The surface this binder covers is largely helical, with exposed leucines and valines, charged side chains among them, and a neighbouring loop. It belongs to a YbaB/EbfC DNA-binding family protein from Pseudonocardiaceae.

Target sequence: MADHRAQVEDLLADYRRGRDQLAGVHRALAAVNESSTSPCGLVTATVSAQGLLTGLVVADGAYRSYRPHELAAVIVAATAVAADRASRVACEIVAPVLPSGTDPAALLRGTADLTPAETDPLPVEDESFEDVHWLGTGKP

Starting design, a 94-residue minibinder: SEVFEKLARRSRRKGREVAKKYGVSLRRVEKTVDFFLYFSANPGMTPKDVLKAIEVFLLVYGPMDNEEAAEELIGALLEAFEDYKEELEEEANQ

In silico complex, binder last:
């Protein structure tokens, strides 16, 4: 059988050439911060391309207008709308560079359940890693 | 399938070897290999399709700390994938 090594080297050369093009995509994804303001105008949530809540503004009036449970629900709802917007924008950014048949949304969420740990960049904490210092203390 | 399981074992072994050789995060390497295997299971994927999927995965979850390690891992996975596709074709012709 033919040795695939030459084919792989051609693909690696393509990878090296494509890194600059992918840097543009990476910058575009890093710039995604979509916001949603609640209907009352008192809560604004901002979400990244990866679904991370990156900003939350709760106006003083929210504390007068809502009981704590109600305010929590408003925050969750605003976050969900912002996350949907961020997901759509991120999908538009990555879709042109994805292989045919690849779901952009699944890729952005860490690829359709293959590796749940990808949504958590932290060490595994369920095996007595309570001393994960840089996470638990918040020190830079 | 048995041919796919062979691909998975080879790919995971190569991932561990790269992580040890370059001192990069084993967890990050394992995520990359798992993503590769996810896409490799799709019928009709070409090596170019798989490479593009790995590239986009690295964009979403960040590049590996060591570019030489990334290139070695990607090369090893693509070689494994091409052997896998060849074995699938041989089974289909028998």
């Amino acid at each position: 059988m033919a040795d695939h090594r030459a084919q792989v080297e051609d693909l690696l050369a393509d990878y090296r050439r494509g890194r600059d093009q992918l840097a543009g995509v990476h910058r575009a994804l890093a710039a995604v911060n979509e916001s949603s303001t609640s209907p009352c105008g008192l809560v604004t949530a901002t979400v990244s391309a990866q679904g991370l809540l990156t900003g939350l503004v709760v106006a003083d009036g929210a504390y007068r207008s809502y009981r704590p449970h109600e305010l929590a629900a408003v925050i969750v709802a605003a976050t969900a709308v912002a996350a949907d917007r961020a997901s759509r924008v991120a999908c538009e950014i990555v879709a042109p560079v994805l292989p045919s048949g690849t779901d952009p949304a699944a890729l952005l969420r860490g690829t359709a359940d293959l590796t749940p740990a990808e949504t958590d960049p932290l060490p595994v904490e369920d095996e007595s890693f309570e001393d994960v210092h840089w996470l638990g203390t918040g020190k830079p | 399938s048995e041919v796919f399981e062979k691909l998975a074992r080879r790919s995971r072994r190569k991932g561990r070897e790269v992580a040890k050789k370059y001192g990069v995060s084993l967890r990050r390497v394992e995520k990359t290999v798992d993503f590769f295997l996810y896409f490799s299971a799709n019928p009709g994927m070409t090596p170019k399709d798989v490479l593009k999927a790995i590239e986009v995965f690295l964009l979403v979850y960040g590049p590996m700390d060591n570019e030489e390690a990334a290139e070695e891992l990607i090369g090893a996975l693509l070689e494994a994938f091409e052997d896998y596709k060849e074995e699938l074709e041989e089974e289909a012709n028998q």

All structures and binding outcomes here are computed, and none comes from an assay. At the outset, binder helix 4 lies along the target's N-terminal helix, helix 2 meets the stretch from target T102 to L114, and helix 3 reaches both regions. Each step edits the binder that is the current lead, initially the starting design, and only improvements are carried forward.

With the starting design as the baseline, K52->F leaves predicted affinity about level. The helix 3 lysine rests against target P99, while the phenylalanine cannot be placed reliably. Aromatic rings often stack well on proline, but nothing here establishes such a contact.

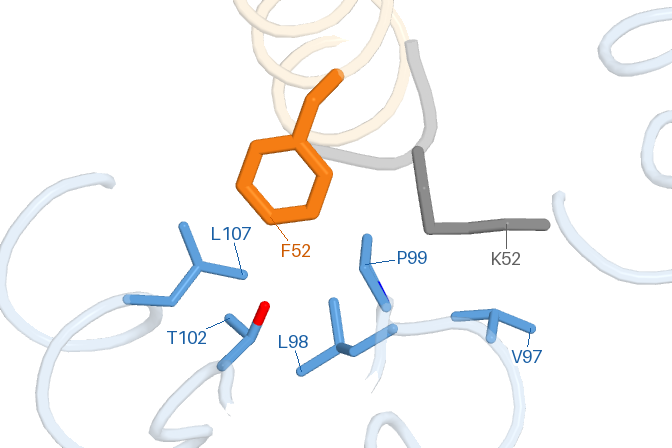
K52->F near target L98, P99 and T102, with the old side chain gray, the new one orange and target residues blue. These views use one predicted model apiece and draw its polar contacts as dashes; the text counts only contacts that most of the models share.

The next edit is E67->Q, and predicted binding holds. Glutamine keeps this helix 4 position against target R19 but gives up the glutamate's salt bridge to it, so that charge pair appears dispensable.

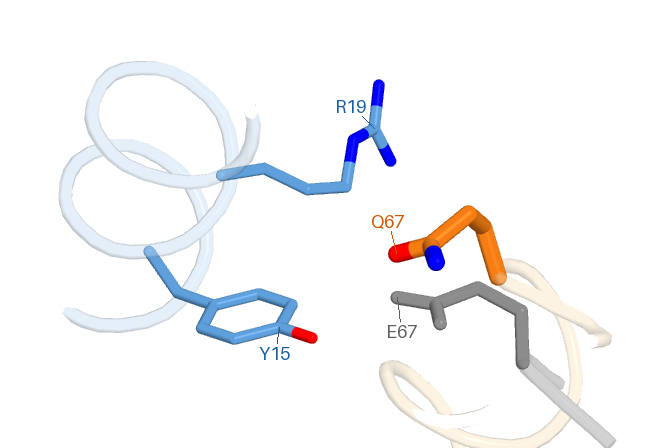
E67->Q beside target Y15 and R19.

Here is what L59->N does: it keeps modelled affinity about the same. The helix 3 leucine lies against target L22, V25 and H26. Asparagine retains L22 and hydrogen bonds to the backbone of target A23, while its own backbone bonds to H26. Binder V60 also reaches target L29, and these gains may offset the lost nonpolar contact.

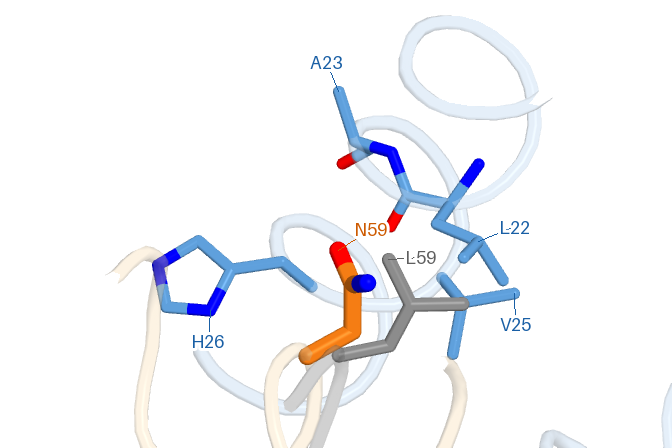
L59->N among target L22, A23, V25 and H26, with the old binder overlaid on the new pose.

Upon E82->L, the complex is predicted to form more readily. The helix 4 glutamate touches and hydrogen bonds to target H4. Leucine lies against both H4 and Q7 of the target, and binder D83 takes over the hydrogen bonding, although binder L78 and E79 lose target V8. A nonpolar side chain plausibly suits this spot because it is cheaper to remove from water. This variant becomes the current lead.

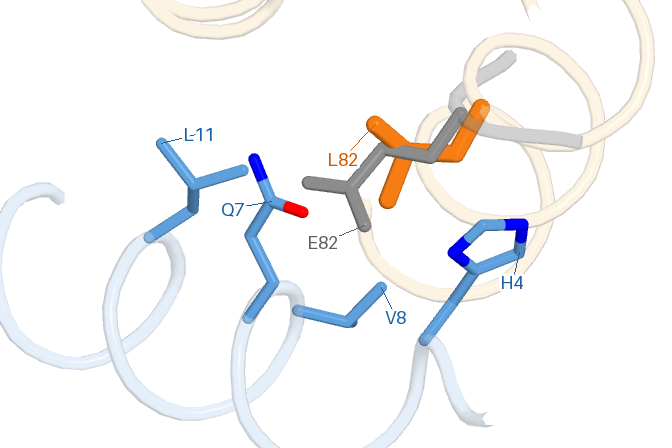
E82->L with target H4, Q7, V8 and L11.

The E55->V variant is expected to keep the affinity of the current lead. On helix 3, glutamate contacts target Y15 and L22; valine keeps only Y15 as the binder moves. The negative charge seems unnecessary here.

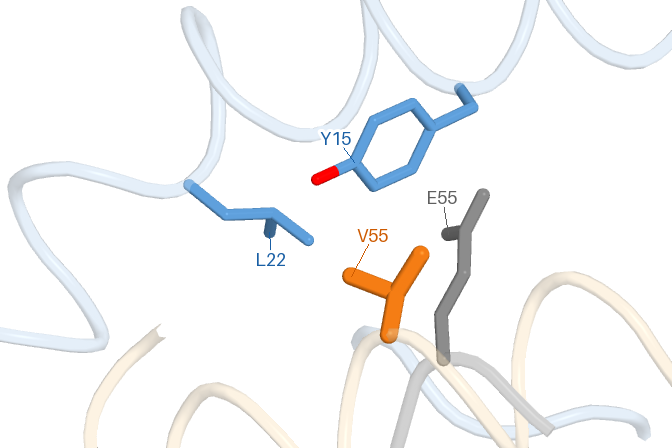
E55->V next to target Y15 and L22.

Now compare L59->V/G75->A with the current lead: the variant is predicted to bind tighter. The binder settles differently, with valine keeping the leucine's contacts to target L22 and V25 and adding a hydrogen bond from its backbone to target H26. On helix 4, glycine only grazes target V8 and L12, whereas alanine sits against L12. Alanine also generally favors a helix more than glycine does, but neither edit is tested alone, so the credit cannot be divided. Both are carried forward.

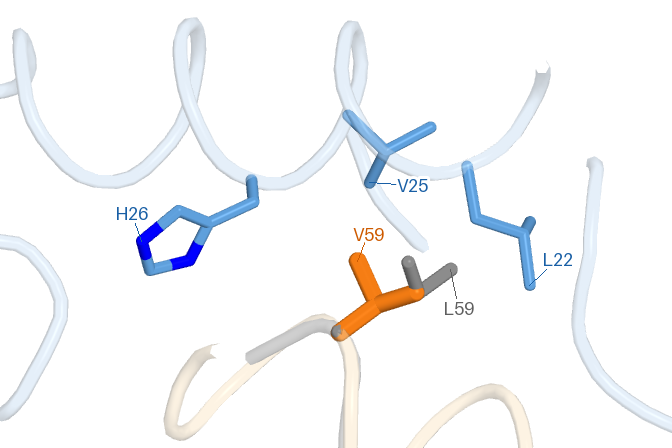
L59->V with target L22, V25 and H26, the old binder superimposed on the new pose.

Against this new baseline, E71->N lowers predicted affinity. The helix 4 glutamate lies against target Y15 and R16 and forms salt bridges with target R16 and R19. Asparagine, shorter and neutral, hardly reaches this patch. The binder repositions and its R27 and K31 pair with target E118 and D113, apparently too little to replace an acid facing the arginines.

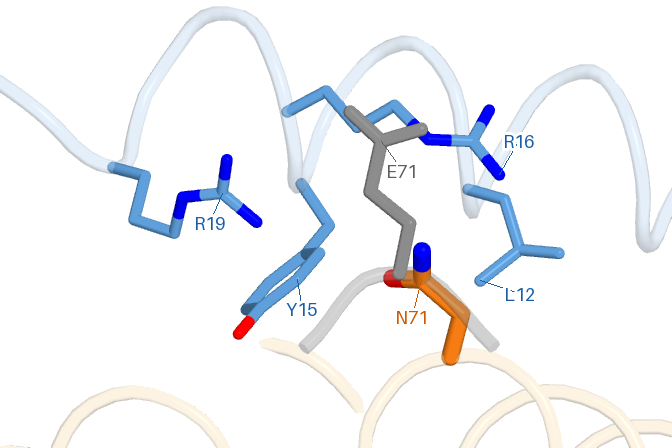
E71->N facing target L12, Y15, R16 and R19.

For D83->E, computed binding holds steady. Aspartate hydrogen bonds to target H4, while the longer glutamate only brushes target M1 and H4. In the altered pose, binder R27 pairs with target E118 and binder Y61 meets target T111, which may compensate.

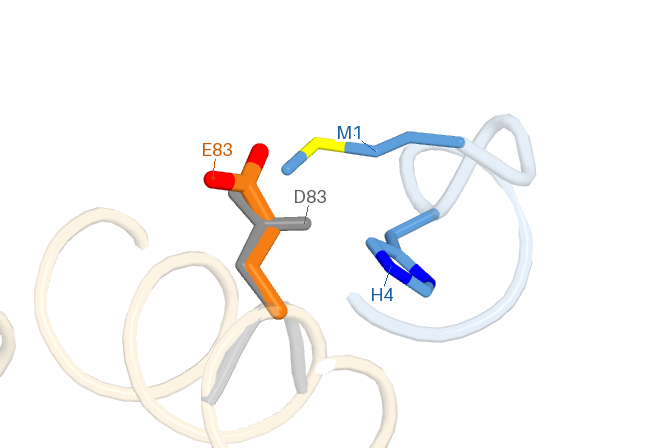
D83->E near target M1 and H4.

What does R12->E do? It leaves predicted affinity essentially unchanged. The binder moves, but neither side chain at this helix 1 position makes lasting contact with the target, which probably explains why a charge reversal is tolerated.

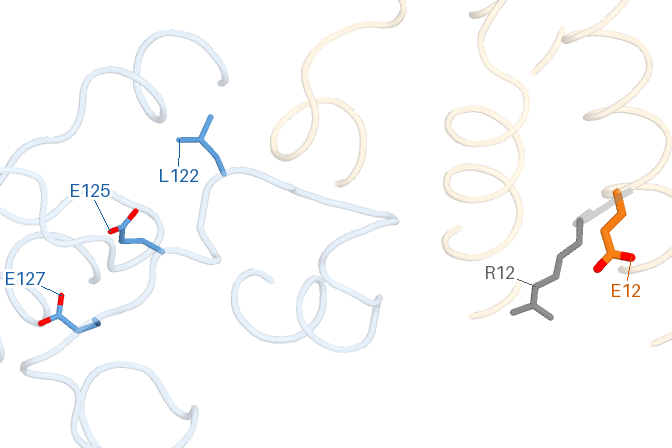
R12->E shown with target L122, E125 and E127.

With R12->P/E55->R, the modelled complex forms less readily. Binder position 12 still has no stable contact. At 55, the glutamate's contacts with target Y15 and L22 give way to an arginine that merely skims target D14 and Y15, though the displaced binder brings its V60 onto target L108. Proline may disrupt helix 1, arginine may fit poorly, or both; this step cannot separate them.

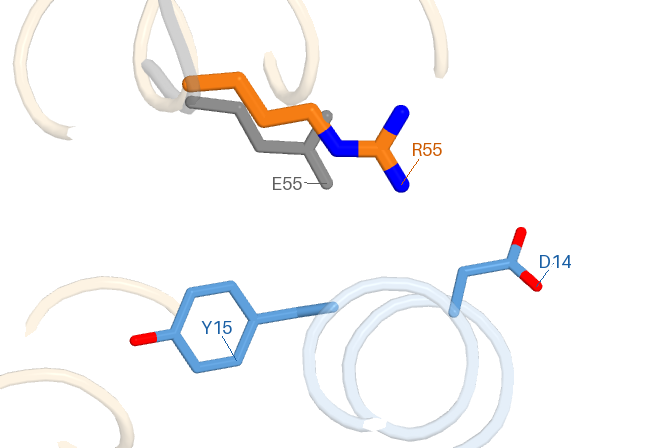
E55->R by target D14 and Y15, with the old binder overlaid on the new pose.

The L58->K variant is predicted to lose affinity. The helix 3 leucine has only glancing contact with target Y15, and lysine hydrogen bonds to it. The binder also rearranges, bringing its P47, D49 and L51 against target L11, P99 and Y15, respectively. These gains do not explain the loss. One possibility is that partly burying a charge costs more than the hydrogen bond returns.

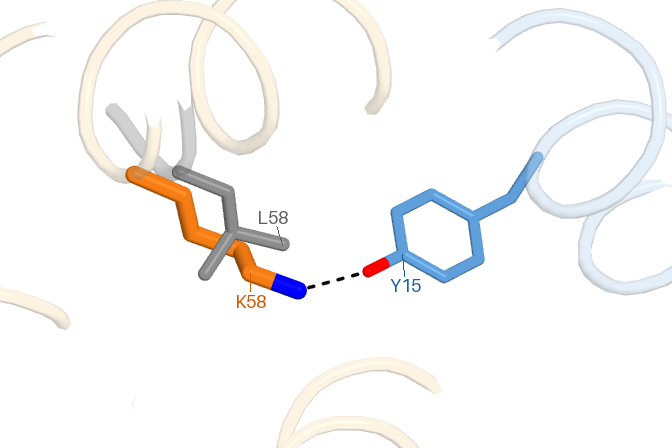
L58->K beside target Y15.

Set F39->V against the current lead, and the variant binds tighter in the prediction. Both side chains at this helix 2 position scarcely reach target T102, so the change seems indirect. As the binder resettles, its F35 meets target T102, its Y38 target A106, and its M45 target P99. Meanwhile binder V59 loses target V25 and its hydrogen bond to H26, and binder E67 no longer lies against target R19. The smaller residue may let its neighbours approach the target loop. This variant becomes the current lead.

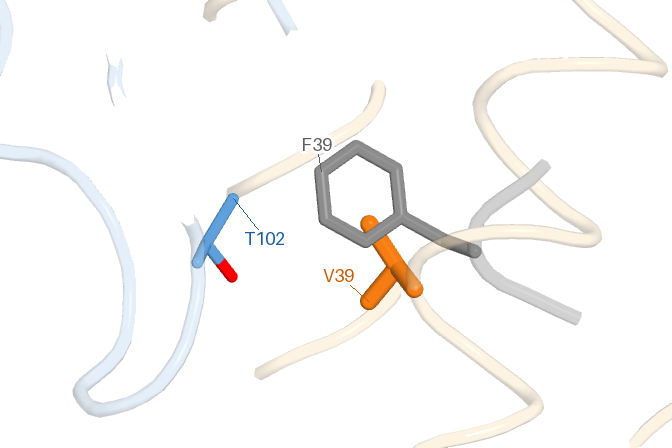
F39->V near target T102.

Relative to that lead, Y61->N keeps computed affinity near baseline. The helix 3 tyrosine touches target T111 and hydrogen bonds to target D113. Asparagine keeps only T111, while binder V60 gains target L29. Neither the ring nor that hydrogen bond appears essential.

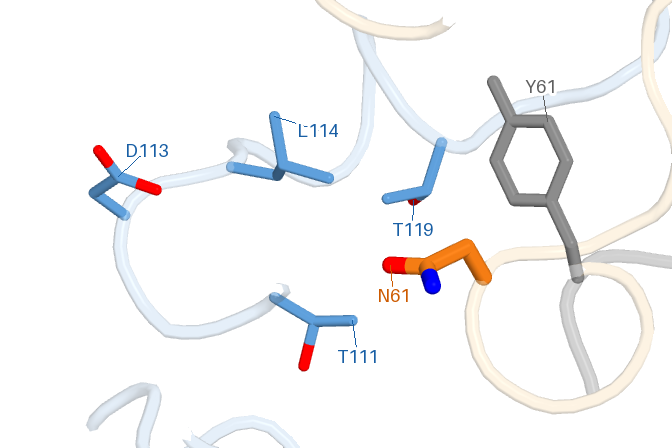
Y61->N with target T111, D113 and L114.

Next comes F57->A, and predicted binding improves. The helix 3 phenylalanine presses against target G110 and T111, whereas alanine only grazes target L107. Helix 2 now engages further: binder K31 hydrogen bonds to the backbone of G110 and forms a salt bridge with target D113, and binder R27 meets target E118. Binder L51 and E67 lose contacts with target Y15, as does binder A75 with target L12. The ring may have been obstructing a better polar fit. The edit joins the current lead.

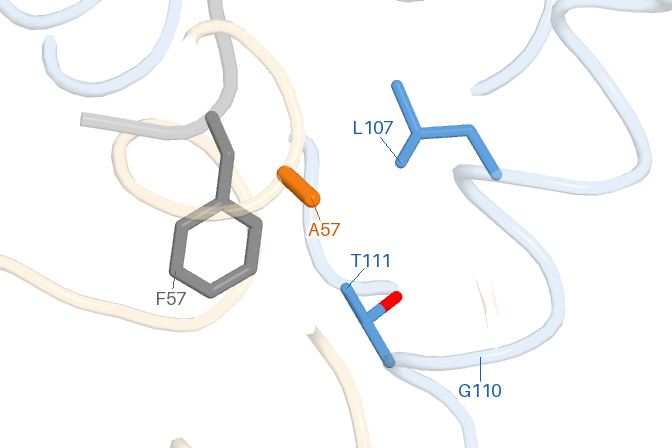
F57->A among target L107, G110 and T111.

Here is the effect of R27->L: modelled affinity stays about where it is. The helix 2 arginine forms salt bridges with target D113 and E118, hydrogen bonds to the D113 backbone, and lies along target L114 and E118. Leucine retains just L114. New contacts from binder K31, Y61 and E67 to target D113, L114 and Y15, respectively, may make up the difference. A well-connected residue can still be replaceable.

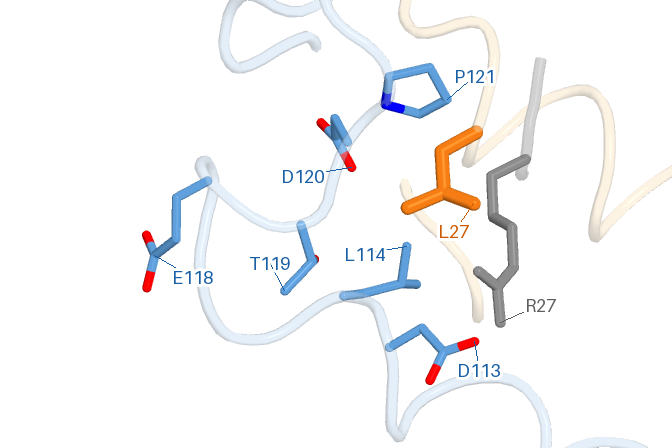
R27->L facing target D113, L114 and E118.

Upon R28->N/V59->Y, the complex is expected to form less readily. On helix 2, arginine reaches target T119 and D120, while asparagine only brushes target L114. At binder position 59, tyrosine keeps target L22 but trades V25 and H26 for R19 and A23, hydrogen bonding to the R19 backbone. Despite some gains elsewhere, binder K52 loses target P99 and binder V56 loses target V94. Lost reach at 28 or added bulk at 59 could be responsible, as neither is isolated.

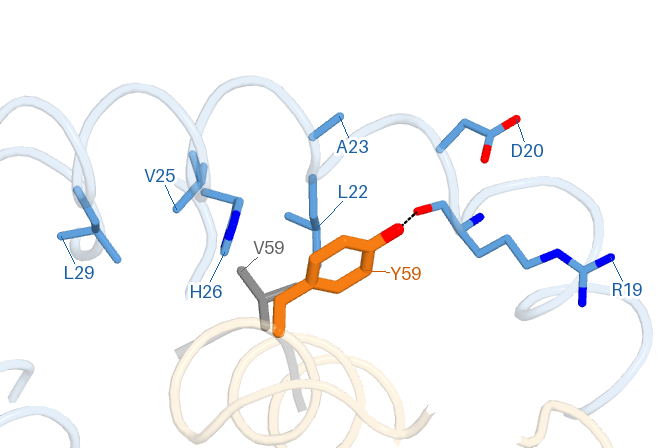
V59->Y amid target R19, L22, A23, V25 and H26.

The E86->K variant is predicted to match the current lead. On helix 4, glutamate is marginally in touch with target H4, and lysine with target M1. The binder moves and its R27 loses the hydrogen bond to the target D113 backbone. Position 86 seems too peripheral for its charge to matter.

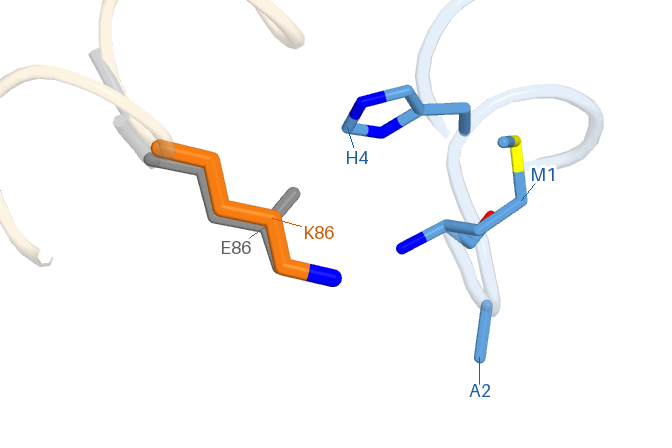
E86->K near target M1, A2 and H4.

The best design overall carries F39->V/F57->A/L59->V/G75->A/E82->L and is predicted to bind far better than the start.

Its sequence: SEVFEKLARRSRRKGREVAKKYGVSLRRVEKTVDFFLYVSANPGMTPKDVLKAIEVALVVYGPMDNEEAAEELIAALLEAFLDYKEELEEEANQ

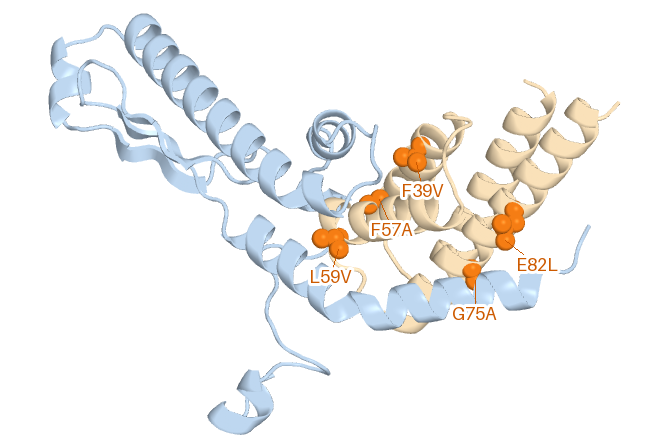
The whole final complex, with the target pale blue, the binder pale orange and side chains that differ from the start as orange spheres.

For this target, the predictions favor a nonpolar centre with complementary charges beside it. In the modelled interface, binder F35 and V56 cover the patch around target L98 and L107, while binder L51, I74 and L78 cover target L11, L12 and Y15, although no step tests these positions. Along the target's N-terminal helix, the favored binder residues are leucine at 82, glutamate at 71 facing target R16, and valine at 59 together with alanine at 75. Smaller side chains are favored at binder positions 39 and 57, apparently letting helix 2 engage and its K31 pair with target D113.

Binder positions 12, 27, 52, 55, 61, 67, 83 and 86 each tolerate the edit tried there alone. The predictions argue against asparagine at 71, lysine at 58, and the combinations R12->P/E55->R and R28->N/V59->Y.